Scientist: The target is a VapC family toxin from a type II toxin-antitoxin system in Actinomycetota, with this sequence: MRSGRGTRESGMILVDTSVLVHAVGAEHPLREPGRALIEAVGAGTVAATTTVEVLQEFAHVRAQRRTRADAARLTRAYAALFDPLLRVDAEDLDIGLRLFTEHARLGCLDAVLAAASMRRQHITGIASADSAFGAVAEVTWHDLGDPDLGSILGLSV

The starting design is an 86-residue minibinder: MRRRFDRREVKKKVEILEFLFDQGILTPESVRAHLEQLEEVVDESADPDSPFGKRLKDIIERYKDAGDDRIAEAIELLKEVIRERD

In silico complex, binder last:
């Protein structure tokens, strides 16, 4: 039976910096979607991870908006939540740099993240508020702002 | 190779629960689900009958079916146990 529960358990997604920032950030239309996704990861209903590089970017962004101590505390919590993190390697970088040169809207960190998702069969997509991911044909972008995101990712109500 | 769950893994799970609760990311129902998961981890660990393991299980069992108004209390007790051991 194709409509069973199997689709949401066959792989995992990557989350990017935008998700992490919105989930703990100021009031914003994307805060509640971010919080719901992070809660689902914590509860085990969505399989997700991220990278050290994404966490470093989160810490940088958060420290500029709050304090360095606050940024470090939340970054450690996210590292624990997403453990084990996806290790980025030199081949991810090489492929990511090609995407970076080909896609003007894609930052370098995001390009390498996209490459990391493309290279791993068990990574089924990237959750992000950044529509630049939608330009990369080989990447499945899960728009954090999509009202159907919960249904698509199999989040419990 | 199968890794044993240890006290550091329990501490990590309690810290995740604290984080999500402090940020307002959890519902009370979700907290109970986390406590049940934590109980399974403690039961499968190297020494669930140690003083540390017994204390954690006592807190978890006391609160996993408690009303919503008691969940914050459970988190505070768990935080005290993991912080005082370090």
């Amino acid at each position: 039976m194709r409509s069973g529960r199997g689709t949401r358990e066959s792989g995992m997604i990557l989350v990017d910096t935008s998700v992490l920032v919105h989930a703990v950030g100021a009031e914003h239309p994307l805060r509640e979607p971010g919080r719901a996704l992070i809660e689902a990861v914590g509860a085990g209903t969505v399989a997700a991870t991220t990278t050290v590089e994404v966490l470093q970017e989160f810490a940088h962004v958060r420290a500029q908006r709050r304090t360095r101590a606050d940024a470090a505390r939340l970054t450690r919590a996210y590292a624990a939540l997403f453990d084990p993190l996806l290790r980025v390697d030199a081949e991810d970088l090489d492929i990511g740099l090609r995407l970076f040169t080909e896609h003007a809207r894609l930052g370098c960190l995001d390009a390498v993240l996209a490459a990391a998702s493309m290279r791993r069969q068990h990574i089924t997509g990237i959750a992000s508020a950044d529509s630049a991911f939608g330009a990369v044909a080989e990447v499945t972008w899960h728009d954090l702002g999509d009202p159907d995101l919960g249904s698509i990712l199999g989040l419990s109500v | 190779m199968r890794r044993r769950f240890d006290r550091r893994e329990v501490k990590k799970k309690v810290e995740i629960l604290e984080f999500l609760f402090d940020q307002g990311i959890l519902t009370p129902e979700s907290v109970r689900a986390h406590l049940e998961q934590l109980e399974e981890v403690v039961d499968e660990s190297a020494d669930p009958d140690s003083p540390f393991g017994k204390r954690l299980k006592d807190i978890i069992e006391r609160y996993k079916d408690a009303g919503d108004d008691r969940i914050a209390e459970a988190i505070e007790l768990l935080k005290e146990v993991i912080r005082e051991r370090d």

Where do they meet?

Colleague: The site is mostly helical. On the binder's first helix, Lys12 forms a salt bridge with target Asp83, Ile16 rests on Ala80 and Leu81, Phe19 lies against Leu74, Ala77 and Tyr78, and Gln23 meets Val24 and Arg35. The following loop contacts target Arg35 and Glu39, and the second helix reaches Glu39, Gly42 and Ala43. Every structure and binding outcome here is computed, not measured.

Scientist: Taking that as the working design, what does I25T/S30G do?

Colleague: Computed binding goes down sharply. Binder Ile25, in the loop, packs against target Arg35 and Glu39, while Ser30 hydrogen-bonds to Glu39. The variant has no reliable pose. Threonine offers less nonpolar surface and glycine has no hydroxyl, so either could be responsible.

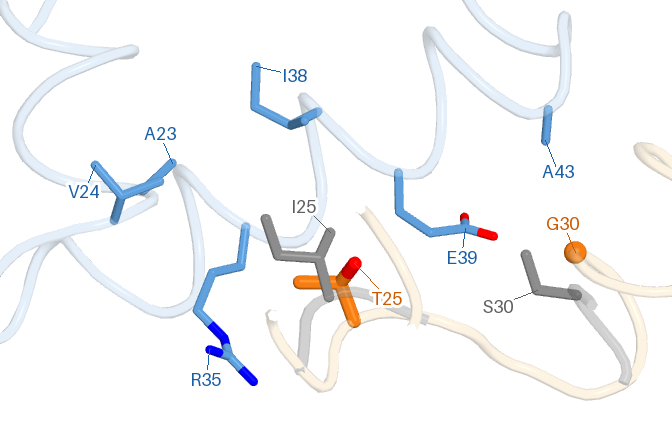
I25T/S30G, with old side chains in gray, new ones in orange and target residues, including Arg35 and Glu39, in blue. Throughout, dashed lines are the polar contacts of just the one model drawn; the text follows the consensus of the predictions, so the two can differ.

Scientist: And K12Y/F19I?

Colleague: It comes out far behind in the prediction, with its placement uncertain. Tyrosine cannot make the salt bridge to target Asp83, and isoleucine probably covers less of Leu74, Ala77 and Tyr78 than the phenyl ring does. The effects can't be separated.

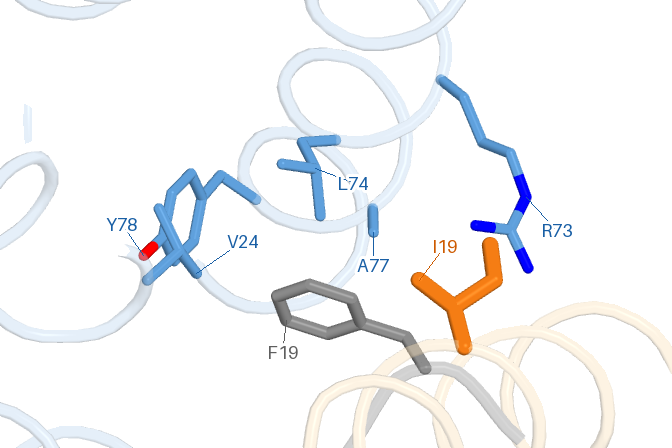
F19I beside target Leu74, Ala77 and Tyr78.

Scientist: What about S30D alone?

Colleague: That is expected to reduce affinity, and no convincing complex emerges. Serine can donate a hydrogen bond to target Glu39, whereas aspartate would bring a negative charge that likely repels it.

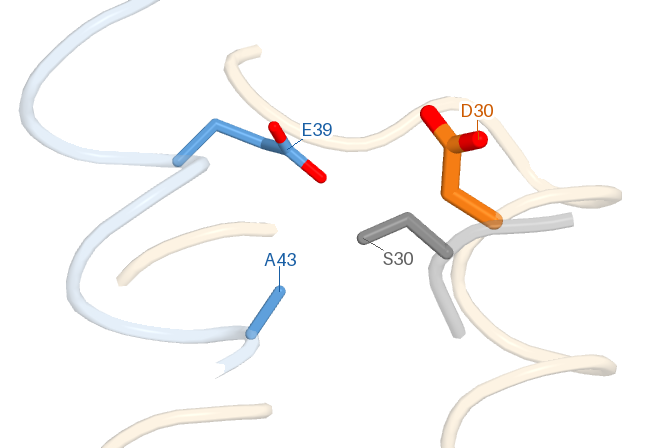
S30D with target Glu39 and Ala43.

Scientist: How does K12E fare?

Colleague: Computed binding goes down, again without a dependable pose. Reversing the charge presumably turns attraction to target Asp83 into repulsion.

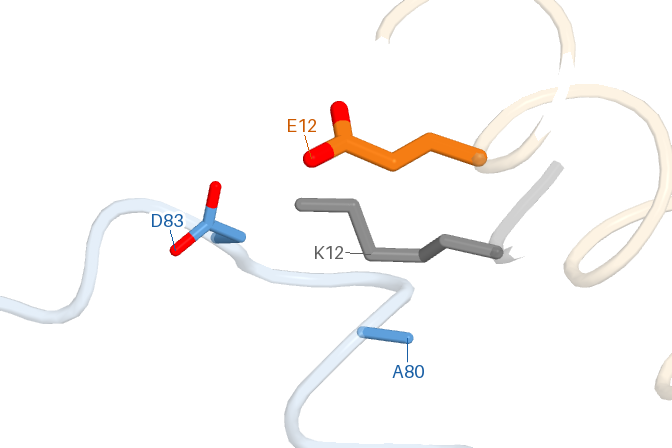
K12E with target Ala80 and Asp83.

Scientist: What happens with I16Y/G24Y?

Colleague: A large reduction in affinity is expected, and the binder's position is unresolved. Tyrosine may be too bulky for the spot Ile16 occupies against target Ala80 and Leu81. It may also strain the loop at Gly24, whose backbone hydrogen-bonds to target Arg35.

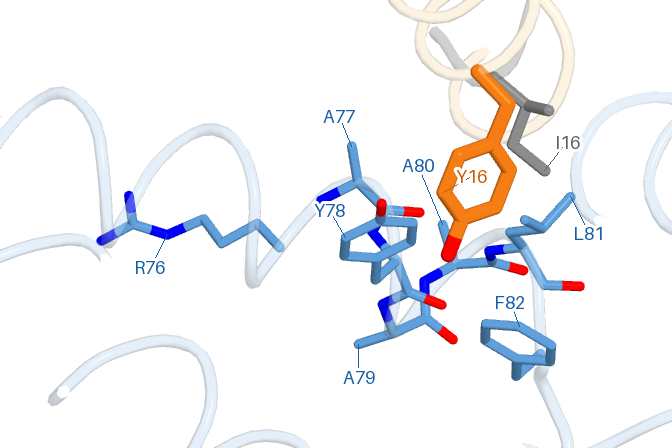
I16Y near target Ala80 and Leu81, with the variant laid onto the earlier design's pose.

Scientist: And L20E/Q37V?

Colleague: The pair comes out behind in the prediction. Binder Leu20 only grazes target Ile38 and Gly42. Glutamate also brushes Glu39 and Leu81, putting a charge in largely nonpolar surroundings near another acid. On the second helix, valine loses Gln37's hydrogen bond to the backbone of target Ala43. Both could be costly.

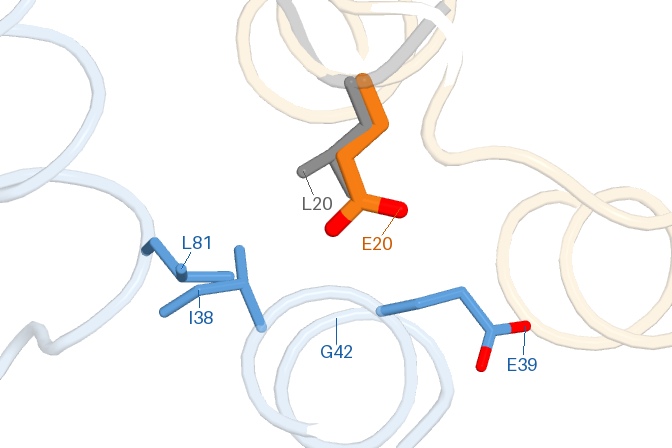
L20E among target Ile38, Glu39, Gly42 and Leu81.

Scientist: What of I25V/L26G, in the loop?

Colleague: Computed binding goes down steeply, leaving no trustworthy pose. Valine has less reach than isoleucine toward target Arg35 and Glu39. Binder Leu26 makes only glancing contact with Glu39, but glycine there could loosen the loop.

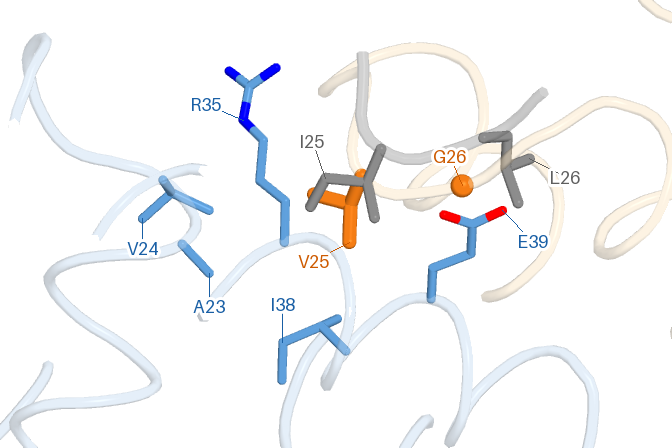
I25V/L26G near target Arg35, Ile38 and Glu39.

Scientist: What does I16V do?

Colleague: It is expected to enhance affinity, and the variant becomes the working design. Valine still sits on target Ala80 and Leu81. Elsewhere, binder Lys12 now packs against Asp83, and His34 gains a hydrogen bond to the backbone of Gly42. The smaller side chain may let the binder settle closer.

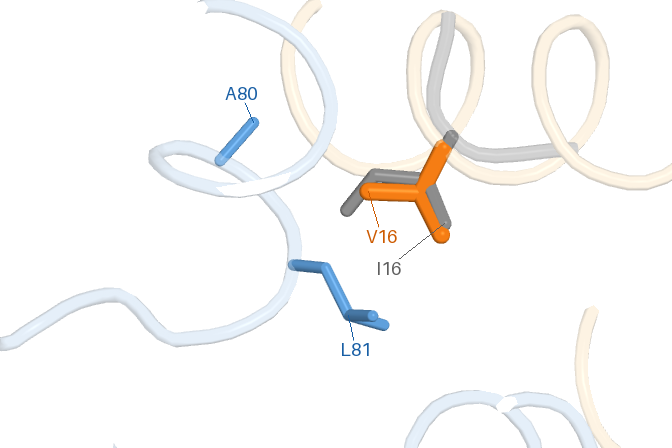
I16V against target Ala80 and Leu81.

Scientist: And V16P?

Colleague: That falls far behind in the prediction, with no clear docking position. Proline lacks the backbone hydrogen a helix needs, so it probably distorts the segment facing target Ala80 and Leu81.

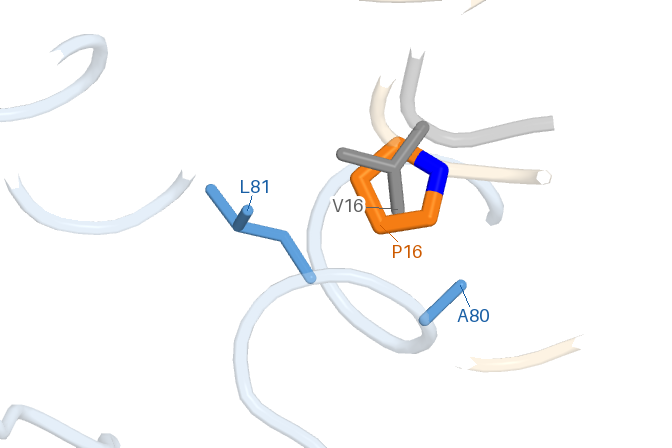
V16P with target Ala80 and Leu81.

Scientist: How about Q37H/K64R?

Colleague: Computed binding goes down. Histidine only skims target Ala43 and Gly44, without glutamine's hydrogen bond, and binder Thr27 stops packing on Glu39. Position 64, on the third helix, has no consistent target contact either way, so Q37H is the likelier cause, though it isn't isolated.

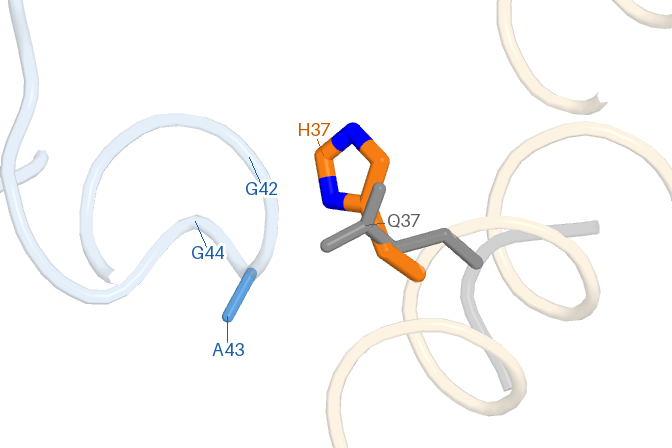
Q37H beside target Gly42, Ala43 and Gly44.

Scientist: What does Q23E change?

Colleague: Predicted binding is essentially unchanged, so the working design keeps Gln23. Glutamate retains the backbone hydrogen bond to target Arg35, adds a salt bridge with Arg73, and packs on Leu74 instead of Val24. However, binder His34 loses its hydrogen bond to Gly42. The gains and losses may cancel.

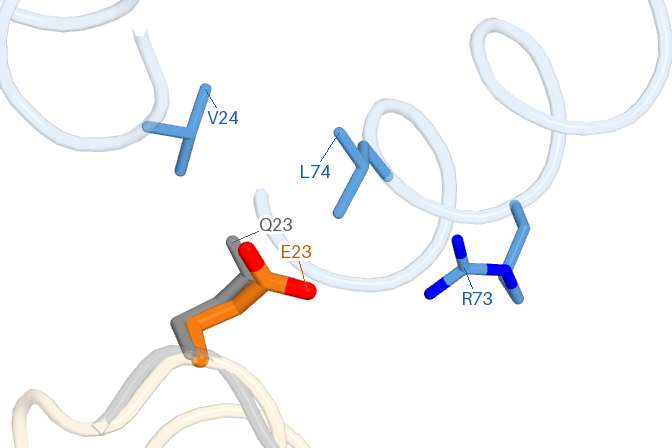
Q23E with target Val24, Arg73 and Leu74.

Scientist: And I25W/H34L?

Colleague: This variant is expected to reduce affinity. Tryptophan spreads over target Ala23, Val24, Arg35 and Ile38 but leaves Glu39. Leucine lies against Gly42 and Ala43 without histidine's hydrogen bond. Binder Phe19 and Gln23 also lose their packing on Val24, and Thr27 its packing on Glu39, which suggests the large ring displaces its neighbors.

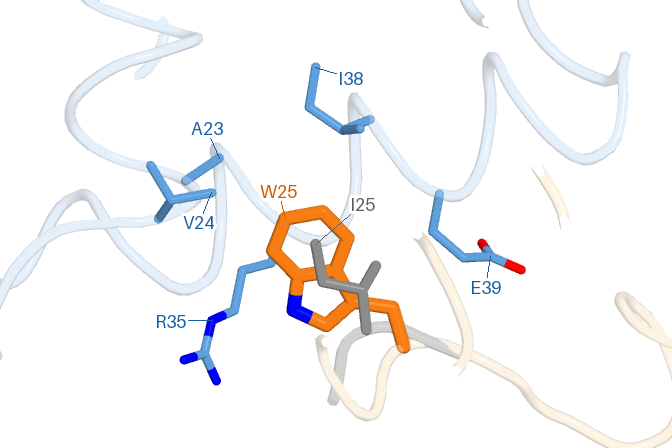
I25W among target Ala23, Val24, Arg35, Ile38 and Glu39.

Scientist: What about K12E/L26A?

Colleague: It comes out behind in the prediction. Glu12 sits close to the like charge of target Asp83, where lysine makes a salt bridge and packs on Ala80 and Asp83. Ala26, like leucine, scarcely meets Glu39. Repulsion would fit the earlier result for K12E alone.

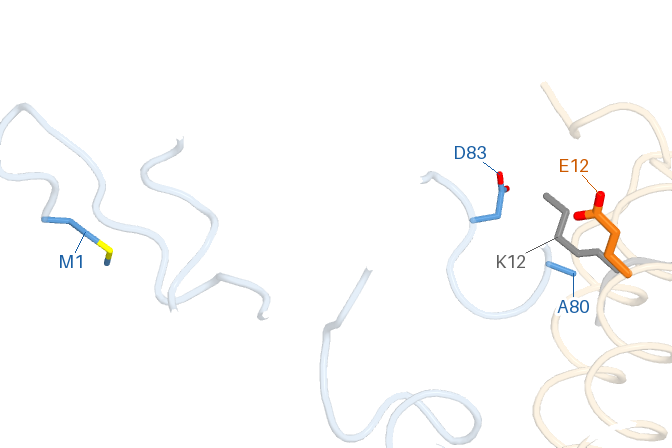
K12E with target Ala80 and Asp83.

Scientist: How does V16T/F19V/L20Y/S30K do?

Colleague: Computed binding goes down a long way, and no credible pose remains. Threonine brings polarity to target Ala80 and Leu81, valine removes the ring lying on Val24, Leu74, Ala77 and Tyr78, tyrosine adds bulk near Ile38 and Gly42, and lysine replaces the short hydrogen-bond donor to Glu39. No single substitution can be blamed.

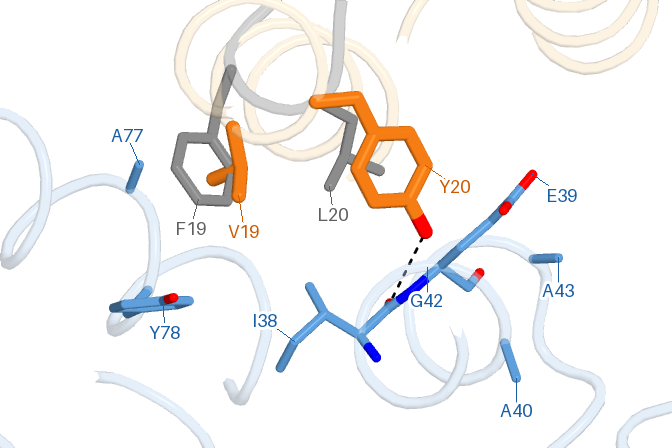
F19V/L20Y near target Ile38, Gly42, Ala77 and Tyr78.

Scientist: And H34V/I82L?

Colleague: It comes out ahead in the prediction and is the new working design. Val34 only brushes target Gly42, giving up histidine's packing and hydrogen bond there. Position 82, on the binder's fourth helix, makes no lasting target contact with either side chain. The contacts don't explain this gain.

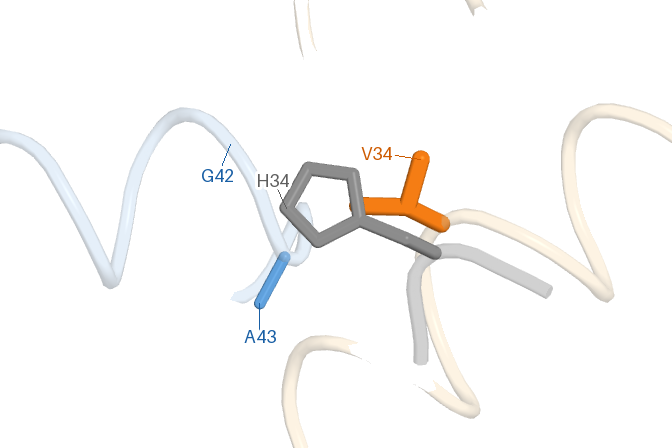
H34V beside target Gly42 and Ala43.

Scientist: What about R3Y/E15L/Q23E/E40D?

Colleague: Computed binding goes up, and all four substitutions enter the working design. Leu15 packs on target Ala77, whereas glutamate only grazes Ala80. Glu23 keeps the contacts with Val24 and Arg35, adding Leu74 and a salt bridge to Arg73. Binder positions 3 and 40 stay uninvolved with the target.

Elsewhere, binder Ile25 gains contact with Ile38, while Lys12 loses its packing on Asp83 and Thr27 a backbone hydrogen bond to Glu39. Since Q23E alone is neutral in the earlier design, Leu15's nonpolar contact is a plausible contributor, but the credit belongs to the set.

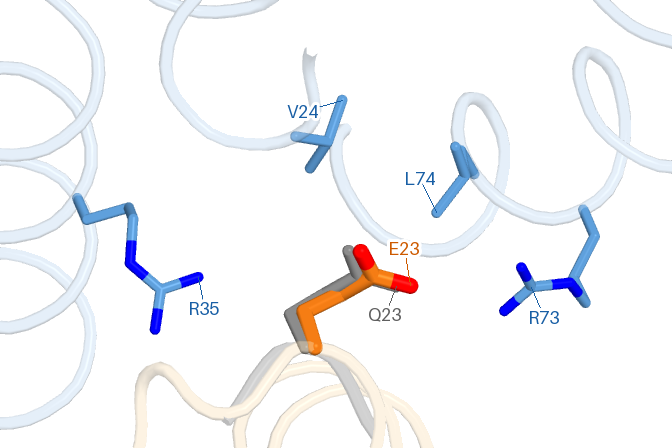
Q23E with target Val24, Arg35, Arg73 and Leu74.

Scientist: And V34S?

Colleague: That is expected to reduce affinity greatly. Valine lightly touches target Gly42 and Ala43, while serine holds no stable contact. Binder Leu26 gains packing on Glu39, but Phe19 and Ile25 both lose Ile38, and Thr27 loses a hydrogen bond to Glu39. Valine's nonpolar bulk may help hold the neighboring residues in place.

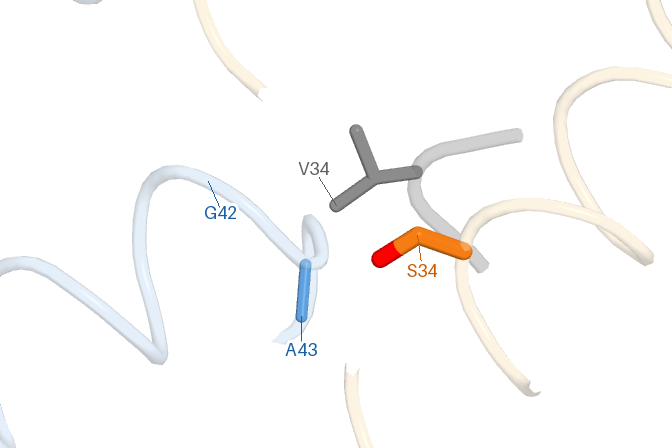
V34S with target Gly42 and Ala43.

Scientist: Which design is best overall?

Colleague: The one carrying R3Y/E15L/I16V/Q23E/H34V/E40D/I82L. It comes out far ahead of the start in the prediction, with a confidently modelled interface. Its sequence is: MRYRFDRREVKKKVLVLEFLFDEGILTPESVRAVLEQLEDVVDESADPDSPFGKRLKDIIERYKDAGDDRIAEAIELLKEVLRERD

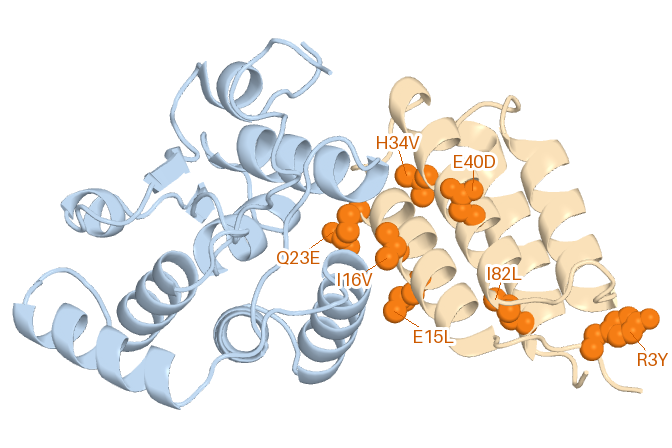
The whole final complex, with the target in pale blue, the binder in pale orange and side chains that differ from the start as orange spheres.

Scientist: So what does this target want from a binder?

Colleague: The predictions favor a nonpolar face on the binder's first helix: a compact valine at 16 against target Ala80 and Leu81, and phenylalanine at 19 across Val24, Ile38, Leu74, Ala77 and Tyr78. They favor lysine at 12 for target Asp83, and a small hydrogen-bond donor such as serine at 30 for Glu39. Valine at 34 does much better than serine.

The best design also has Leu15 on target Ala77, Gly24 and Ile25 against Arg35, Thr27 on Glu39, and Gln37 bonding to the backbone of Gly42 and Ala43. The evidence at these positions comes from contacts or combined substitutions, so it is less certain. Position 23 accepts glutamine or glutamate, the latter pairing with target Arg73.

The predictions argue against acids at binder positions 12 and 30, proline at 16 and serine at 34. More tentatively, they disfavor shrinking Phe19, resizing Ile25 or giving up Gln37's hydrogen bonding.